Client: The target is an acyl-CoA thioesterase from an Alphaproteobacteria bacterium.

Target sequence: MNLWLRLIYFLFAVRFRKPIRALTPCTTPFRCWPADLDTLLHMNNSRYLAIMDIARIDLITRCGLWKKLRSRGHYPIVEAQTIRYRKSIKLFQRFTIVTHIQGWDEKSFYLTQTFMRGNEIVAEAMLKGRFLKSTRGTVPPADIMEMAGYPRLSPPIPKLIAAWAKTLVLKA

Starting minibinder: MSDEFIDALAEAAREMSGDDDFEPRIESASETDDAPIVVVRAHNPDTGESDQITFIKYNPAEFAD

Here is the predicted structure of the unmutated complex.
């Protein structure tokens, strides 16, 4: 199944998936198809990143934010991400991505995305992202969380994410 | 690429692995129009274990504020 067919199927199917709250971990199911493979018959690393996008859309849609943000001309961007590859995903294997909003600051959200095969962690990612206005500028995460019915105050950001975030202020 | 940035990525990779014996090495570094992509391969010399960690930092200044 190519990425376009996967996205179309997903956008239709998400309408029938159970709603979740924004701070609840969001589990999104996938399968490794032949189009996902590299020349070594493992899932291509670039496909991990693309499939992570779909899993984030699953969370945003199921928590009721997608329509609200898009109707206001707000759109998401990724500022930085890191992924630790622990085990490969092979042809036809089922896997899930567990997407979890861990916290936010004045401009950005911090998320984890964990790739699971059954109960086994096969890859772990951290992501920093934000929403931009079509009219220019950043949508404060506190405003977005308030739209979702949450307090504006972020939960504590995990130490591992905080350590990674320190590297993001350094010039490459 | 600055030494300060490299040291910070190595420290972050050690913390992500949870293994103090982790010996990070830059496997590849490339630049695209959007981002540097730095791949760190880490190796535990005591166990022979290794991890691959990819760091990507996009330039959001093109899209924000």
């Amino acid at each position: 199944m190519n990425l376009w067919l996967r996205l179309i199927y997903f956008l239709f199917a998400v309408r029938f998936r159970k709603p979740i709250r924004a701070l609840t971990p969001c589990t999104t199911p996938f399968r490794c198809w032949p189009a996902d493979l590299d020349t070594l018959l493992h899932m291509n690393n670039s496909r991990y990143l693309a499939i992570m996008d779909i899993a984030r859309i699953d969370l945003i849609t199921r928590c009721g934010l997608w329509k609200k943000l898009r109707s206001r001309g707000h759109y998401p961007i990724v500022e930085a991400q890191t992924i630790r590859y622990r085990k490969s995903i092979k042809l036809f294997q089922r896997f899930t991505i567990v997407t979890h909003i861990q916290g936010w600051d004045e401009k950005s959200f911090y998320l984890t995305q964990t790739f699971m095969r059954g109960n086994e962690i096969v890859a772990e990612a951290m992501l920093k992202g934000r929403f931009l206005k079509s009219t220019r500028g950043t949508v404060p995460p506190a405003d977005i969380m308030e739209m979702a019915g949450y307090p504006r105050l972020s939960p504590p950001i995990p130490k591992l994410i905080a350590a990674w975030a320190k590297t993001l202020v350094l010039k490459a | 690429m600055s030494d300060e940035f490299i040291d910070a990525l190595a420290e972050a990779a050690r913390e992500m692995s949870g293994d103090d014996d982790f010996e990070p090495r830059i496997e590849s570094a490339s630049e695209t129009d959007d981002a540097p992509i730095v791949v760190v391969r880490a190796h535990n010399p005591d166990t022979g274990e290794s991890d691959q960690i990819t760091f990507i930092k996009y330039n959001p200044a093109e899209f924000a504020d």

Consultant: All structures and outcomes here are computed from predictions of the interface, not measured.

Client: What does the binder replacement T54E do?

Consultant: T54, on the binder's third strand, hydrogen-bonds through its backbone to target T82 and I83. Predicted binding is improved. E54 keeps those bonds and also lies against target Y85 and hydrogen-bonds to it, probably thanks to its longer reach. This becomes the working design.

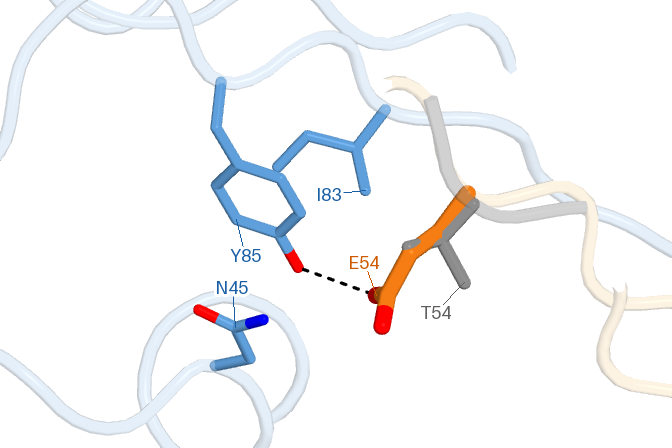
T54E near target N45, I83 and Y85, with the old side chain gray, the new one orange and target residues blue. Each close-up shows one of several predicted models, with close polar atoms joined by dashes; the text counts only contacts that most of the models share.

Client: How about E15M with F63Y?

Consultant: E15, in the first helix, grazes target L160 and A163, while loop residue F63 rests on target I77 and E79. Predicted binding is essentially unchanged, so neither replacement is kept. M15 sits closer to the same partners and Y63 adds target R130 and L132, but the extra contact brings no evident gain.

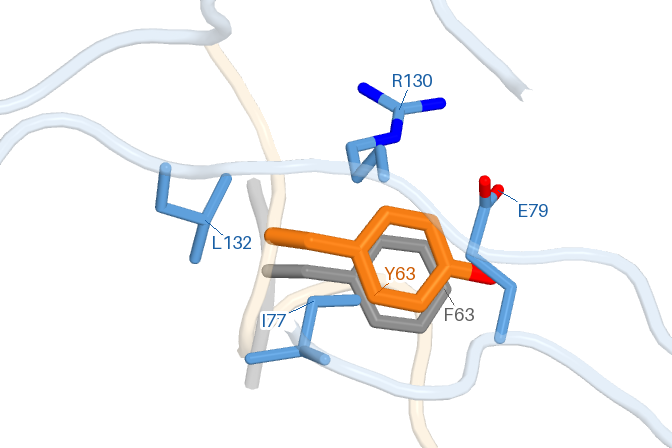
F63Y with target I77, E79, R130 and L132.

Client: What if D51N removes a charge?

Consultant: D51, on the third strand, forms a salt bridge with target R84. Computed binding goes down, and the working design stands. N51 still touches and hydrogen-bonds to R84, and binder Q52 and E54 gain bonds to target N45, but these apparently cannot repay the lost charge pairing.

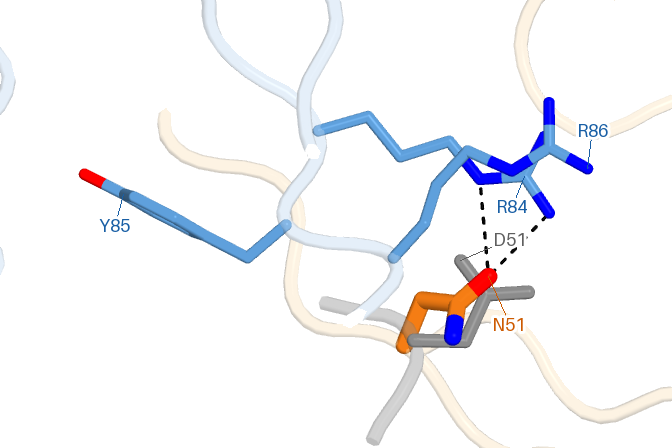
D51N beside target R84, Y85 and R86.

Client: And F5Y together with E31Q?

Consultant: F5, in the first helix, lies against target L170, K171 and A172; E31, on the first strand, has no consistent partner. The pair is predicted to stabilize the complex and is carried forward. Y5 touches target T167, L170 and A172, while Q31 just brushes A172. Reaching T167 may help, though this round cannot separate the two replacements.

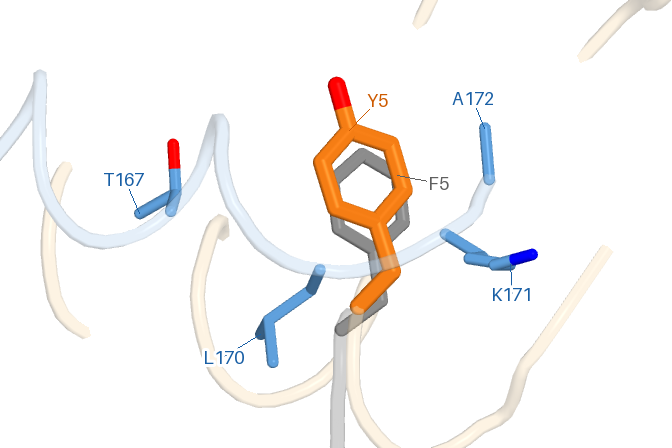
F5Y among target T167, L170, K171 and A172.

Client: What happens when D51N comes with F63M?

Consultant: Here D51 pairs with target R84 and touches R86, and F63 contacts target I77, E79 and R130. The modelled interface improves, and both join the working design. N51 hydrogen-bonds to R84 and lies along target R84, Y85 and R86, while M63 retains only I77. Since D51N alone is unfavorable earlier, the flexible methionine or the changed context may be responsible; the contacts leave it unclear.

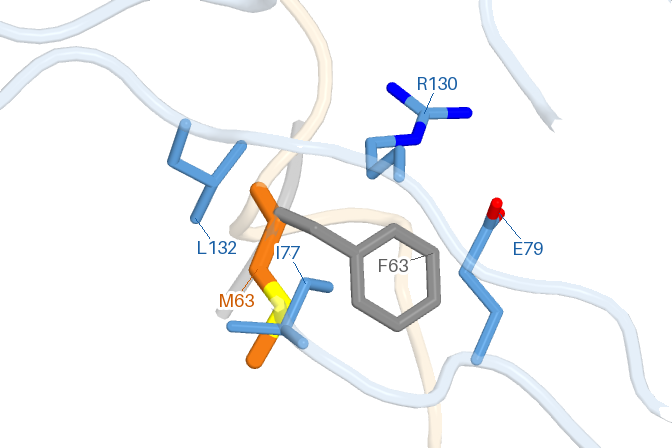
F63M with target I77, E79, R130 and L132.

Client: What about Y58L and P60E, in the loop after the third strand?

Consultant: Y58 touches target V78, E79 and Q81, bonding to Q81 and to the E79 backbone. P60 makes no lasting contact. Computed binding stays about level, and neither is adopted. L58 keeps V78 and the backbone bond, and E60 finds no partner. A new bond from binder N59 to the V78 backbone may offset losing the ring.

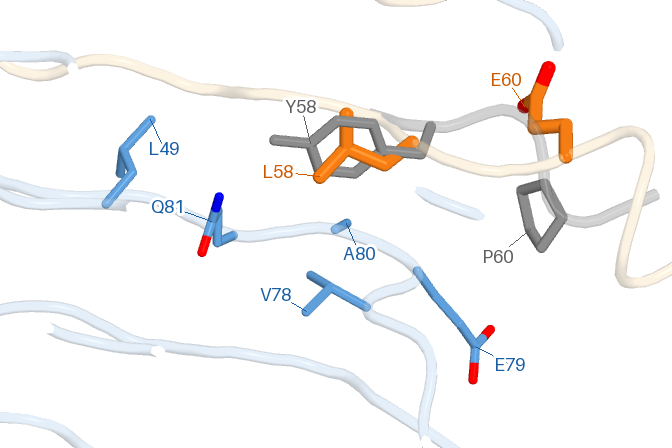
Y58L and P60E, with target L49 and V78 through Q81.

Client: How do two phenylalanines, E4F and D65F, fare?

Consultant: Helix residue E4 leans on target L170, and terminal D65 skims target K107, G137 and T138. The modelled interaction gets much weaker, so both are dropped. F4 hardly reaches L170, F65 only grazes target Y75 through V78, and binder Y5 and M16 lose contacts. Neither ring seems to find a snug site that would justify giving up a charge.

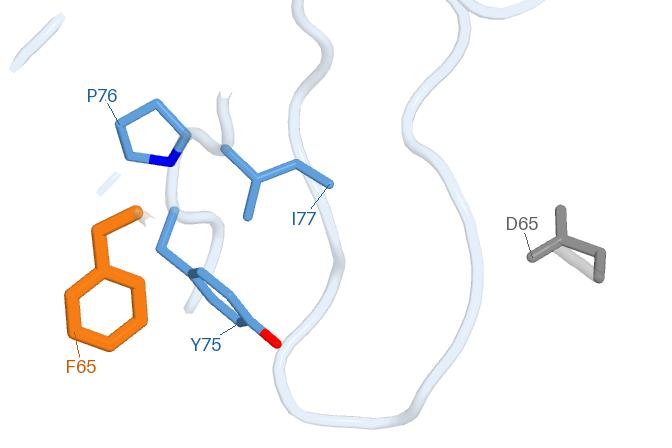
D65F near target Y75, P76 and I77, with the old binder overlaid on the new pose.

Client: What comes of A12I plus Y58W?

Consultant: A12, in the first helix, scarcely reaches target W164 and T167; Y58 covers target V78, E79 and Q81. Computed binding goes up, and the working design takes both. I12 nestles against target A163, W164 and T167, while W58 keeps the tyrosine's hydrogen bonds and rests on V78 and E79. Isoleucine plausibly fills space between the helices, but either replacement could supply the gain.

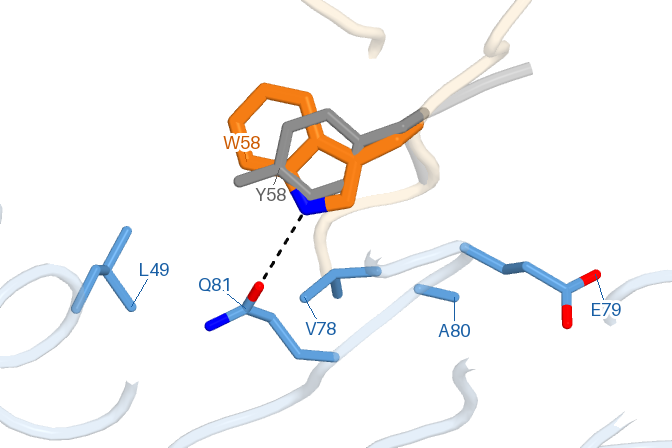
Y58W with target L49 and V78 through Q81.

Client: Does a small trim like I53V matter?

Consultant: I53, on the third strand, sits against target R84. Predicted binding is reduced, so isoleucine stays. V53 still touches R84, but binder D20 loses its salt bridges to target R84 and R86, as does binder E49 to target K87. The larger side chain may help position R84 for pairing.

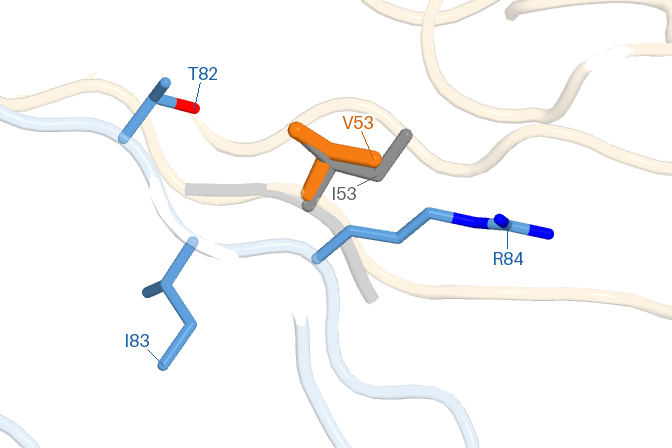
I53V beside target T82, I83 and R84.

Client: And enlarging a ring with F22W?

Consultant: F22, in a binder loop, makes glancing contact with target R84. The replacement is predicted to destabilize the complex and is set aside. W22 has no regular target partner, binder D20 loses its salt bridges, and binder L9 leaves target T167. Perhaps the bulkier ring disturbs the loop carrying D20.

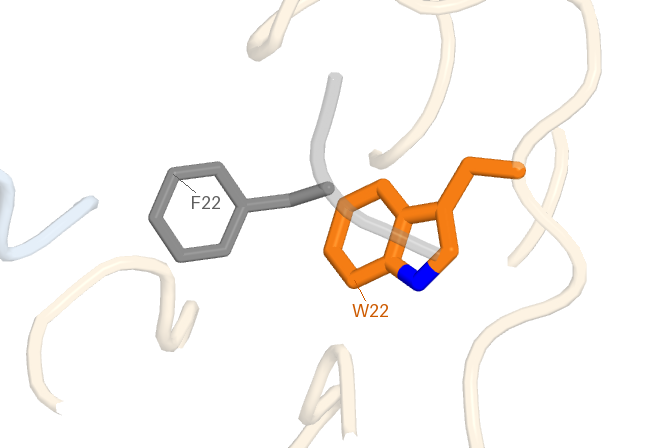
F22W, with the old binder overlaid on the new pose and no target residue near enough to draw.

Client: Suppose W58Y restores the tyrosine, alongside E62L?

Consultant: W58 rests on target V78 and E79 and bonds to Q81; loop residue E62 has no settled contact. The modelled interface deteriorates, and neither is retained. Y58 recovers its earlier contacts, L62 merely brushes target I77 and L132, and binder D20's salt bridges disappear. Tryptophan may suit this spot better, or a poorly buried leucine may be costly.

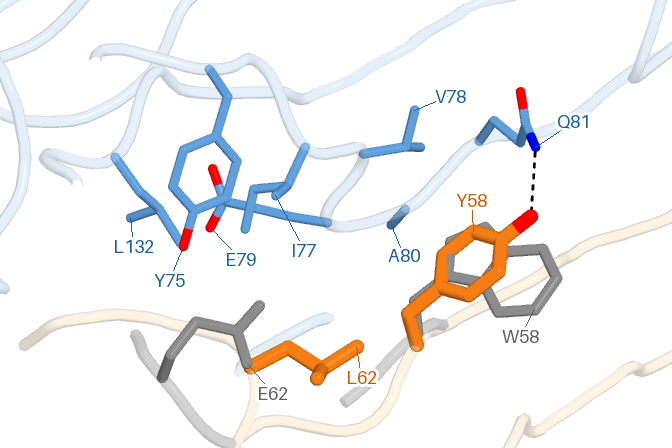
W58Y and E62L, with target Y75, I77 through Q81, and L132.

Client: What does Q52E do in combination with I53V?

Consultant: On the third strand, Q52 hydrogen-bonds to target N45 and the Y85 backbone, and I53 touches target R84. Computed binding goes down sharply, leaving the working design as it is. E52 keeps the backbone bond but loses N45, V53 stays on R84, and binder D20 and N51 lose bonds to target R86. The drop exceeds that of I53V alone, suggesting that Q52E adds its own cost.

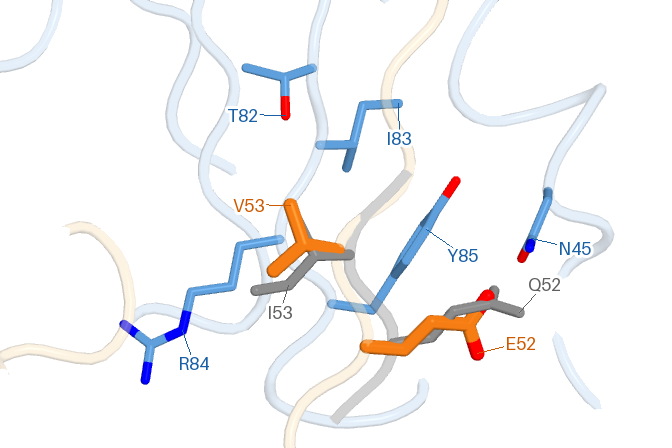
Q52E and I53V, with target N45 and T82 through Y85.

Client: And Q52E by itself?

Consultant: Q52 starts with the same bonds to target N45 and Y85. The modelled interaction gets weaker, so glutamine remains. E52 lies against Y85 without the N45 bond, and binder N51 loses its bond to target R86. Glutamine's neutral amide can donate hydrogen bonds as well as accept them, which may suit this site better than a carboxylate.

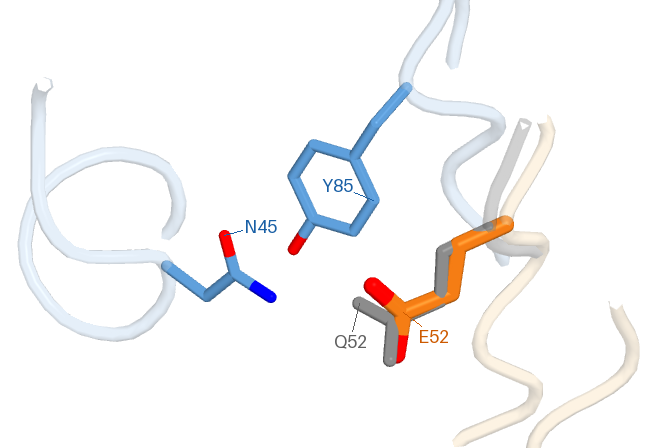
Q52E beside target N45 and Y85.

Client: Back in the helix, what about Y5H?

Consultant: Y5 spans target T167, L170 and A172. Predicted binding is greatly reduced, and tyrosine is kept. H5 holds L170 and A172 and bonds to the target K171 backbone, but binder S2 loses its own bond there, and neither H5 nor binder L9 rests on T167. The smaller, more polar ring probably seats the helix less well.

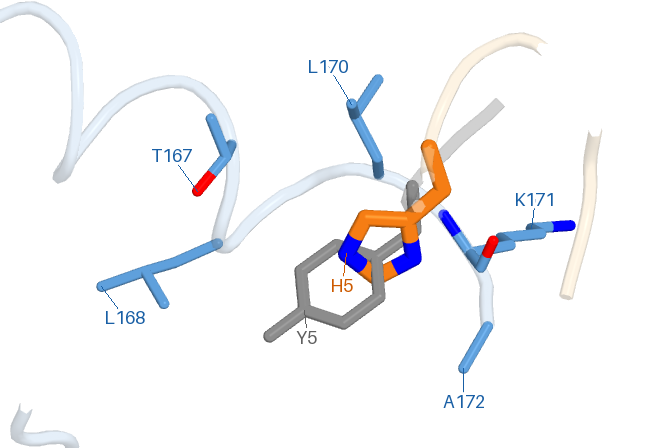
Y5H among target T167, L168, L170, K171 and A172.

Client: How does Q52E behave with E62L?

Consultant: Q52 bonds to target N45 and Y85, while E62 lacks a stable partner. The modelled interface deteriorates markedly, and both are discarded. E52 keeps both bonds this time, so losing N45 cannot be the whole explanation for glutamate's cost. L62 only skims target I77, and binder L9, P36 and N51 lose contacts. The charge at 52 may itself be unfavorable, with leucine adding a penalty.

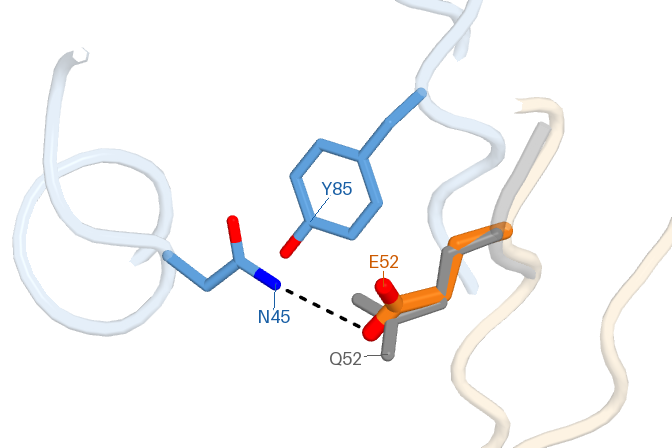
Q52E with target N45 and Y85.

Client: What about I53V paired with M63L?

Consultant: I53 meets target R84, and M63 lies on target I77 and E79. This round is predicted to destabilize the complex, so neither goes forward. V53 keeps R84 and L63 adds target R130, but the salt bridges from binder D20 and E49 vanish. That resembles I53V alone, which leucine apparently fails to rescue.

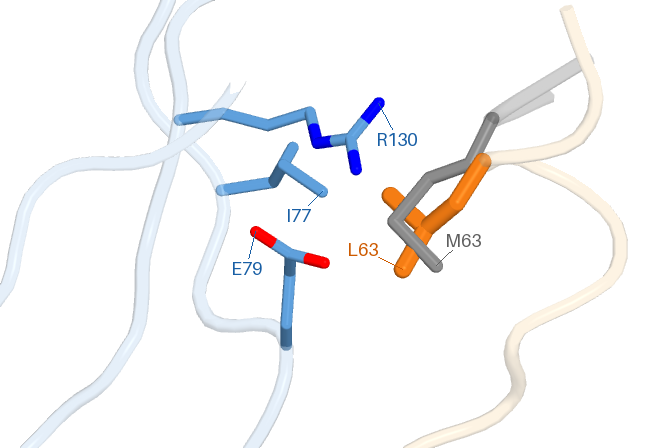
M63L near target I77, E79 and R130.

Client: Which design comes out best overall?

Consultant: The working design carrying F5Y, A12I, E31Q, D51N, T54E, Y58W and F63M. Its predicted binding is greatly improved over the start, and its interface is modelled with confidence.

Final sequence: MSDEYIDALAEIAREMSGDDDFEPRIESASQTDDAPIVVVRAHNPDTGESNQIEFIKWNPAEMAD

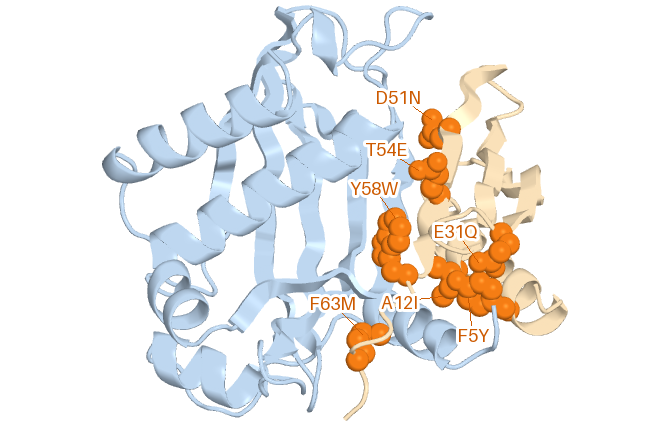
The final complex, with the target pale blue, the binder pale orange and side chains that differ from the start as orange spheres.

Client: So what does this target want from a binder?

Consultant: The predictions favor a binder whose backbone at 52, 54, 56 and 58 pairs with the target strand from E79 to Y85. Along it they prefer neutral glutamine at 52, isoleucine at 53 against target R84, and glutamate at 54 reaching target Y85. Acidic binder residues D20, E49 and D65 meet target R84, R86, K87, K107 and R130.

They also favor a helix covering the target's C-terminal stretch, with a large aromatic ring at binder position 5. Isoleucine at 12 with tryptophan at 58, and asparagine at 51 with methionine at 63, are supported only as pairs.

The predictions argue against glutamate at 52, valine at 53, histidine at 5 and tryptophan at 22, and against the tested combinations that make acidic positions 4, 62 or 65 hydrophobic. Extra contacts alone do not guarantee better computed binding.